The target was a putative quinol monooxygenase from Mucilaginibacter, or possibly one domain of it.

Target sequence: MKKTNKVTVLAEYTILPGFEKEVMEAAEIVWLETLKEPGCESYFFTTRKESPNAVFCYEVFRSQAEFDQHLSADYTQDFLEKLKGKVEGGVRKTTFVEDFEHTIN

Its site ran from a helix bearing E28, I29, W31, L32, E33, L35 and K36, through a loop containing E37, P38 and C40, into a strand spanning E41 to T46. It offered hydrophobic side chains, flanking charges and exposed backbone to a helical minibinder of 73 residues.

Starting binder: SHRLEQASRAFRLAVKLKDDDPKGIRGLVGYLKRQGVTLEQIEEMAEDYRENENASPEELEIVDRYVRVFREQ

Here is the predicted structure of the unmutated complex.
Amino acid sequence: MKKTNKVTVLAEYTILPGFEKEVMEAAEIVWLETLKEPGCESYFFTTRKESPNAVFCYEVFRSQAEFDQHLSADYTQDFLEKLKGKVEGGVRKTTFVEDFEHTIN
Amino acid sequence: SHRLEQASRAFRLAVKLKDDDPKGIRGLVGYLKRQGVTLEQIEEMAEDYRENENASPEELEIVDRYVRVFREQ
């Protein structure tokens, strides 16, 4: 099975009570800036129906190098700094996953 | 569709933030095209913004710039 160079990231965090508006507004800024990156293929920002403060982000970048550039970007680092003290456990959870559907005949 | 809804939301936010940096406009237009947004669809988004957002003259200029860059790029 042929694997791609794409980097798929699942990011999760739960916003502490009282910080919902602040965190969501900051998330919208980083979302918009990330969409402008030529290496960003997808960026979905959702919440769980049964726990609206539980945020789930599905992010796809076309290569590791472009994900690394995204991670180092000022808007990304500013967002991560703003999350401190405002989400459960103090940090978001990040999981790198394999893109399942990339057999091209 | 979720993709068109997300695209519309991104476009609207960029205009409301008065995001007029030429590199940023080209970046977002590239994203919209990668999501399959057509010229007809961006023109519809633009007209909806003009009609429904009580847009300032600055916002209207930015809307026109997005459509122009979309058409040229």

All structures and binding changes described here came from computational prediction, with none measured in the laboratory. Each mutant was built from, and compared with, the best design so far, called the incumbent. Substitutions always refer to the binder.

## Mutant 1: L17→R/D21→S/G24→A

Binder L17, in helix 1, grazed target I29 and L32, and G24, in helix 2, grazed target K36. Loop residue D21 had no steady contact. Predicted binding was essentially unchanged, and the starting design remained the incumbent. R17 packed against target I29, while S21 and A24 behaved like their predecessors. Elsewhere, binder R34 gained a hydrogen bond to the target's L35 backbone and binder L28 lost target L32, so gains and losses may have cancelled.

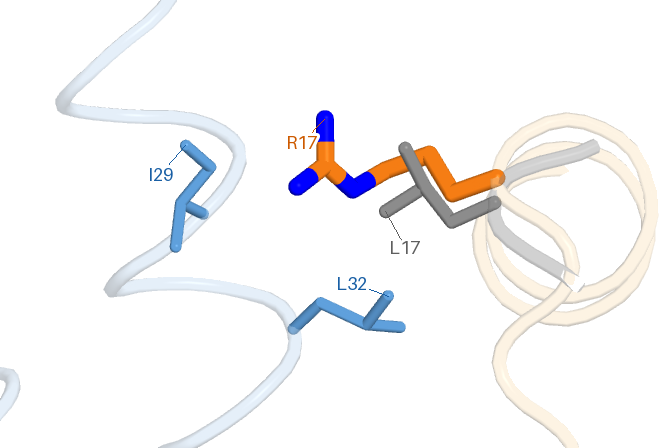
L17→R beside target I29 and L32, with the old side chain gray, the new one orange and target residues blue. Dashes in these pictures mark polar contacts in a single prediction; the description keeps to bonds found in a majority of the models.

## Mutant 2: R34→Y

From helix 2, binder R34 hydrogen-bonded to the backbone of target E37 and C40 and rested on P38. Tyrosine was predicted to weaken binding greatly. It lay against target E41 but made neither bond, probably because a rigid phenol could not reach backbone carbonyls as arginine's flexible, donor-rich side chain could.

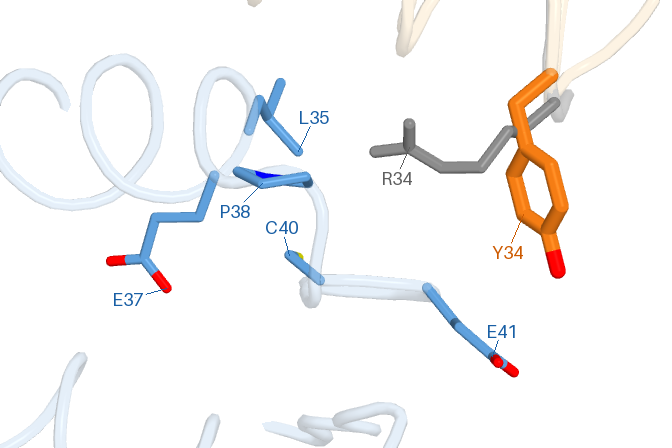
R34→Y with target L35, E37, P38, C40 and E41.

## Mutant 3: I42→F/E53→R/N54→G

Binder I42, in helix 3, and loop residues E53 and N54 had no steady contact with the target. The mutant came out ahead in the prediction and became the incumbent. The new residues also stayed clear of the interface, so their contacts did not explain the gain. An effect on the binder's own fold or charge was possible.

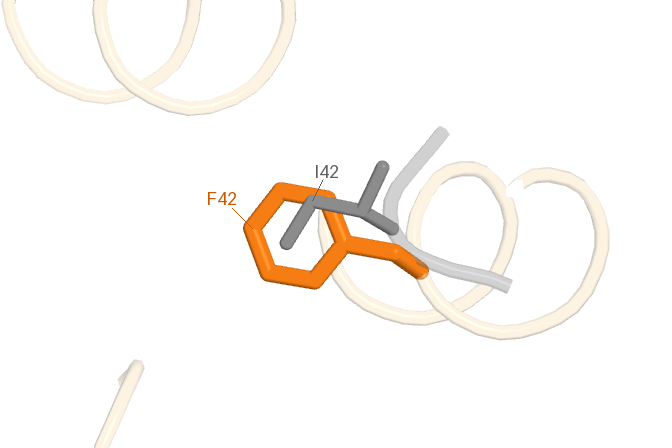
I42→F, with no target residue near enough to draw.

## Mutant 4: R9→K/L13→I

In helix 1, binder R9 formed a salt bridge with target E28 and leaned on W31, while L13 nestled among target E28, W31 and L32. Despite their conservative chemistry, the substitutions were predicted to impair binding severely. K9 lost the salt bridge and I13 lost target L32. Lysine's shorter reach or isoleucine's branching near the backbone could have been responsible.

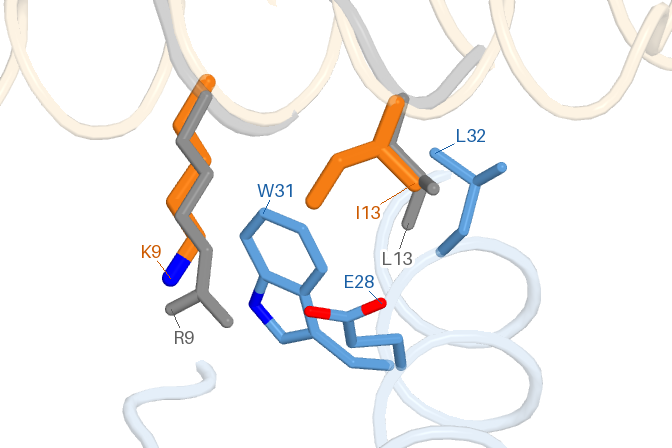
R9→K and L13→I with target E28, W31 and L32.

## Mutant 5: G27→L/R34→K

Binder G27, in helix 2, lay just within reach of target L35 and K36, and R34 bonded to the target's C40 backbone. This pair was predicted to bind worse. L27 pressed on target K36, and K34 merely brushed P38. Binder Q6 lost its contacts with target Y43 and F44, and binder L28 lost L35, suggesting that added bulk or the missing hydrogen bond had shifted the binder.

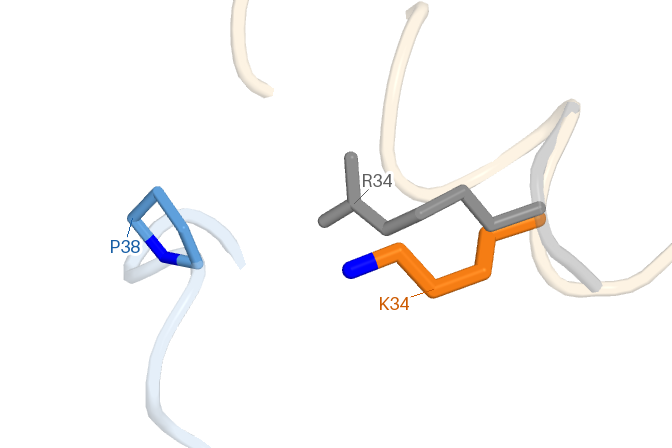
R34→K near target P38, with the old binder laid onto the new pose.

## Mutant 6: R9→L/L28→M/Q35→N

Binder R9 paired with target E28. In helix 2, L28 covered target L32 and L35, and Q35 hydrogen-bonded to the target's E41 backbone. The mutant fell far behind in the prediction, with no reliable binding arrangement. It removed a charge, reshaped a hydrophobic contact and shortened a hydrogen-bonding side chain, any of which might have mattered.

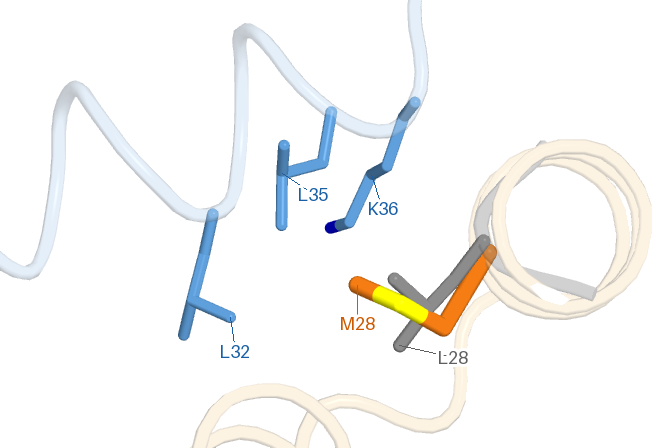
L28→M with target L32, L35 and K36.

## Mutant 7: G24→A

Binder G24 only skimmed target K36. Alanine, this time on its own, was predicted to diminish binding sharply. Its methyl group met target K36, while binder Q6 lost both its packing on target W31 and its bond to the Y43 backbone. Even this small addition may have nudged the binder out of register, although the earlier design had tolerated it within mutant 1.

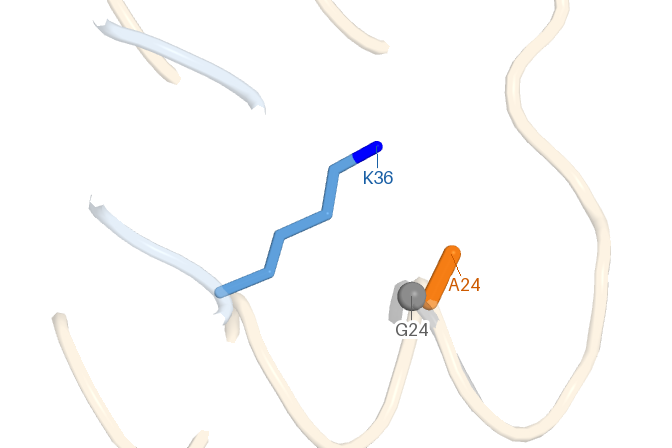
G24→A beside target K36.

## Mutant 8: A10→D/Y31→R

Binder A10, in helix 1, sat against target W31, and Y31, in helix 2, against target L35. The mutant was predicted to bind far worse, and its placement was too uncertain to assign contacts. Both substitutions brought charge to hydrophobic surface, where shedding water would probably have been costly.

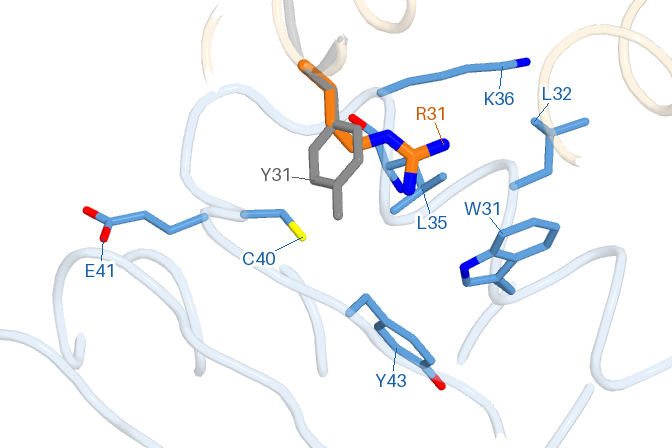
Y31→R laid onto the earlier design's pose, amid target W31, L32, L35, K36, C40, E41 and Y43.

## Mutant 9: A10→I/G27→E

These small binder residues faced the target helix, A10 at W31 and G27 loosely at L35 and K36. Enlarging both was predicted to weaken binding substantially. I10 reached target W31 and L35, E27 touched K36 without a salt bridge, and binder D19 gained L32. However, binder Q6 lost target W31 and Y43, and R9 lost its salt bridge to E28. The extra bulk plausibly disturbed the seating of helix 1.

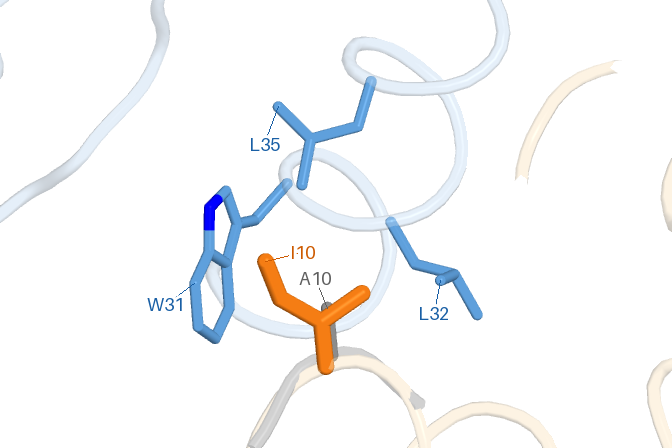
A10→I with target W31, L32 and L35.

## Mutant 10: L13→M

Binder L13 contacted target E28, W31 and L32 together. With methionine there, the design came out far behind in the prediction. M13 kept target E28 and L32 but lost W31, and binder Q6 again let go of W31 and Y43. Since isoleucine had also covered only part of this patch, leucine's shape seemed to count beyond its hydrophobicity.

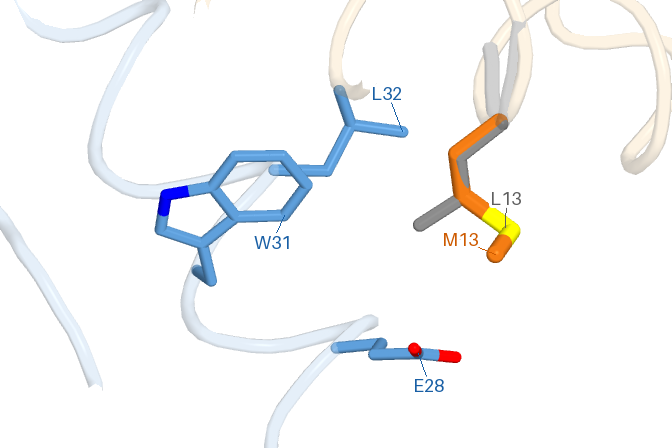
L13→M with target E28, W31 and L32.

## Mutant 11: Q6→E/L17→F/D19→I

Binder Q6, in helix 1, touched target W31 and F44 and bonded to the Y43 backbone. L17 rested on target I29, and loop residue D19 formed a salt bridge with target K36, close to the like-charged E33. The combination was predicted to impair binding heavily, and no dependable complex emerged. Glutamate lacked glutamine's hydrogen-bond donor and isoleucine could not pair with lysine, but neither effect was separated from the bulk of F17.

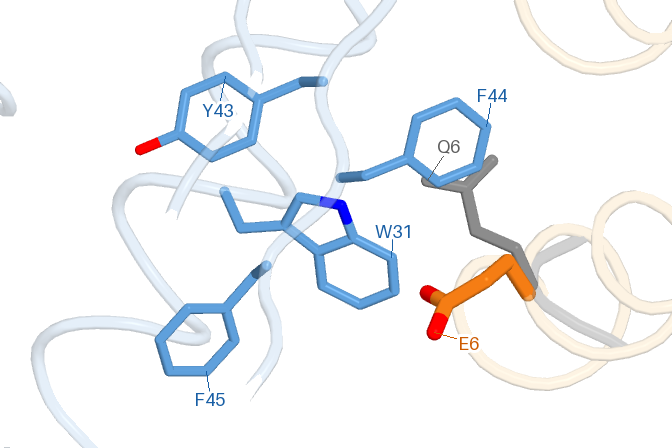
Q6→E laid onto the earlier design's pose, with target W31, Y43, F44 and F45.

## Mutant 12: A14→V/D19→Y

Binder A14, in helix 1, lay against target L32, and D19 paired with target K36. Much weaker binding was predicted, and the binder's position was left unresolved. Valine may have crowded a close contact, or the loss of aspartate's charge may have outweighed any relief of repulsion from target E33.

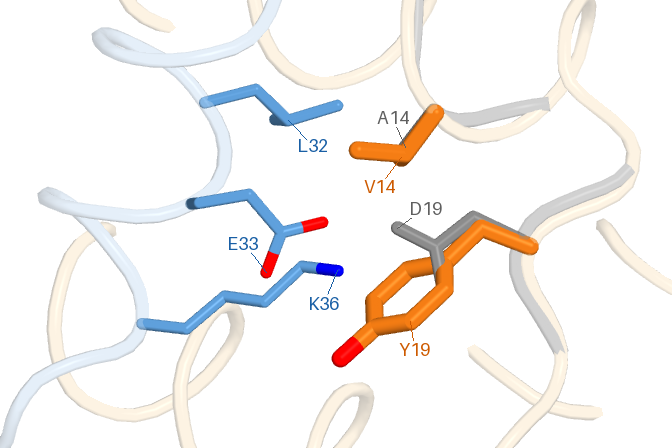
A14→V and D19→Y laid onto the earlier design's pose, with target L32, E33 and K36.

## Mutant 13: G27→T

Binder G27 made only glancing contact with target L35 and K36. Threonine alone was predicted to diminish binding greatly, leaving no trustworthy pose. Together with the leucine and glutamate mutants, this suggested that helix 2 passed too close to the target here to accommodate a side chain.

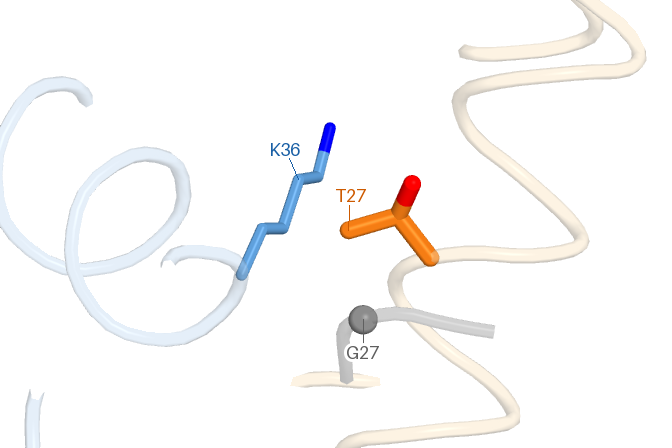
G27→T beside target K36.

## Mutant 14: L17→R

In the incumbent, binder L17 packed against target I29. Arginine, now without its companions from mutant 1, was predicted to strengthen binding and was carried forward. R17 kept the contact, and binder Y31 gained a hydrogen bond to the target's Y43 backbone. Arginine's hydrocarbon stem could stand in for leucine, and its charge may have suited the acidic surroundings, although no salt bridge appeared.

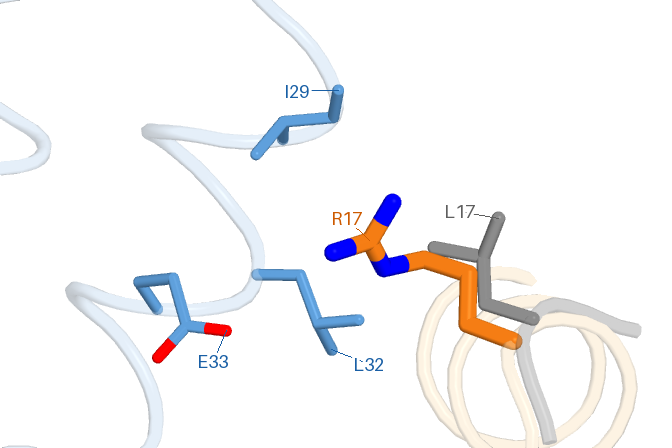
L17→R with target I29, L32 and E33.

## Mutant 15: Q6→N/R9→K/D19→L

Binder Q6 engaged target W31, F44 and the Y43 backbone, while R9 and D19 formed salt bridges with target E28 and K36, respectively. This mutant was predicted to bind much worse and could not be placed with confidence. Shorter reach at positions 6 and 9 and the missing charge at 19 were all plausible causes.

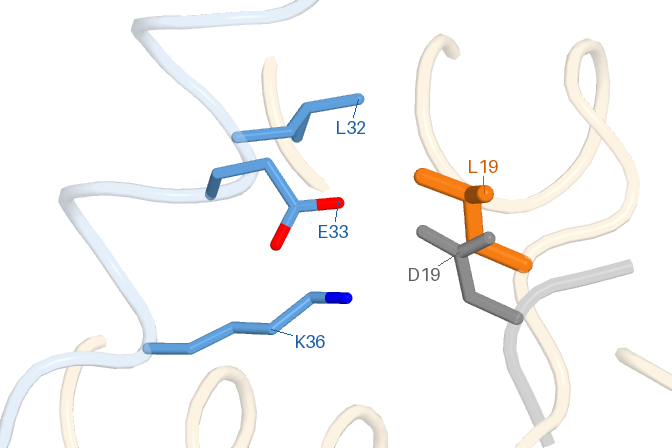
D19→L with target L32, E33 and K36.

## Mutant 16: R17→W/G27→D/L28→M

Binder R17 lay on target I29, G27 skirted target L35 and K36, and L28 packed against target L32 and L35. The prediction put the mutant far behind, without a credible pose. Filling position 27 might have sufficed, as it had with threonine, so little could be concluded about W17 or M28.

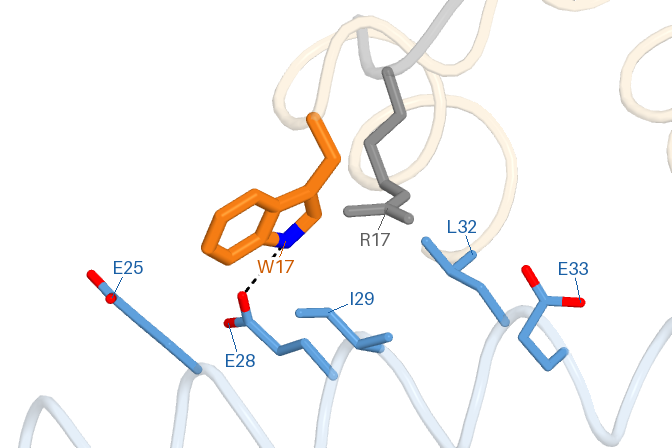
R17→W with target E25, E28, I29, L32 and E33.

## Mutant 17: H2→F/E61→K

Binder H2, at the start of helix 1, touched target F44, whereas E61, in helix 4, had no steady contact. The pair was predicted to boost binding and became the incumbent. F2 spanned target F44 and T46, and K61 remained off the interface. Binder Q6 moved its backbone hydrogen bond from target Y43 to F45, Y31 gained packing on E41, and Q35 bonded to S42, while R9 lost its salt bridge. Broader hydrophobic coverage of the strand was a likely explanation, though a contribution from K61 could not be excluded.

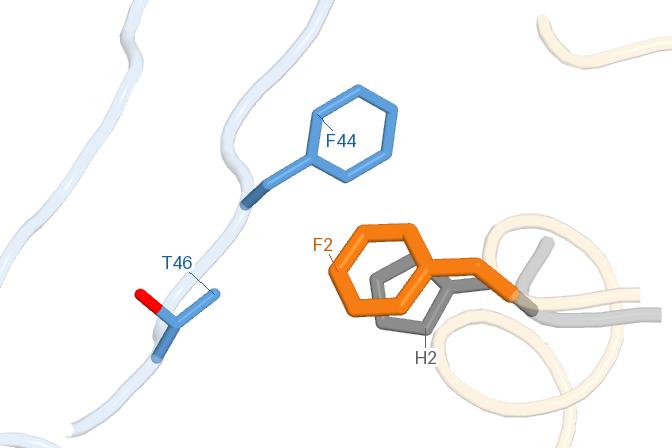
H2→F with target F44 and T46.

## What the predictions favored

The best design carried H2→F/L17→R/I42→F/E53→R/N54→G/E61→K. It was predicted to bind far better than the starting design, with a confidently modelled interface.

Final binder: SFRLEQASRAFRLAVKRKDDDPKGIRGLVGYLKRQGVTLEQFEEMAEDYRENRGASPEELKIVDRYVRVFREQ

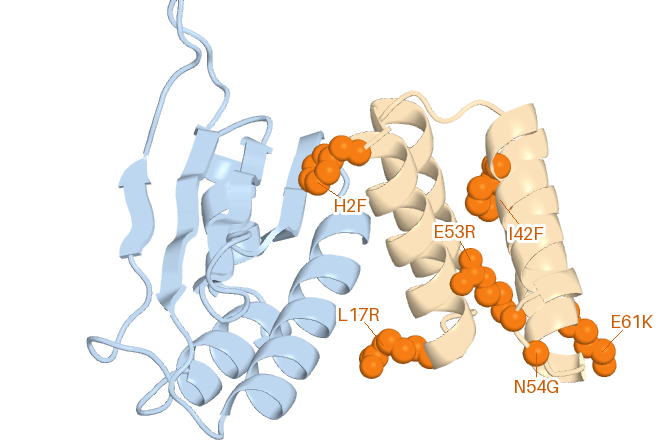
The final complex, with the target pale blue, the binder pale orange and side chains differing from the start as orange spheres.

Against the target helix, the predictions favored closely fitted hydrophobic residues, above all leucine at binder position 13 across target E28, W31 and L32. Binder A10, A14 and L28 completed this patch, though none was varied alone. Arginine was preferred at 17, over target I29, and glycine at 24 and 27, near target K36. Binder D19 kept its salt bridge to K36, and every mutant replacing it fell behind, always with other substitutions. The salt bridge from binder R9 appeared dispensable in the final design.

Along the target's loop and strand, the favored design bonded to backbone through binder Q6, Y31, R34 and Q35, and covered target F44 with F2, R3 and Q35. The predictions argued against adding bulk at binder positions 24 and 27, altering leucine's shape at 13 or giving up arginine at 34, and more tentatively against placing charge on the hydrophobic patch at 10 and 31.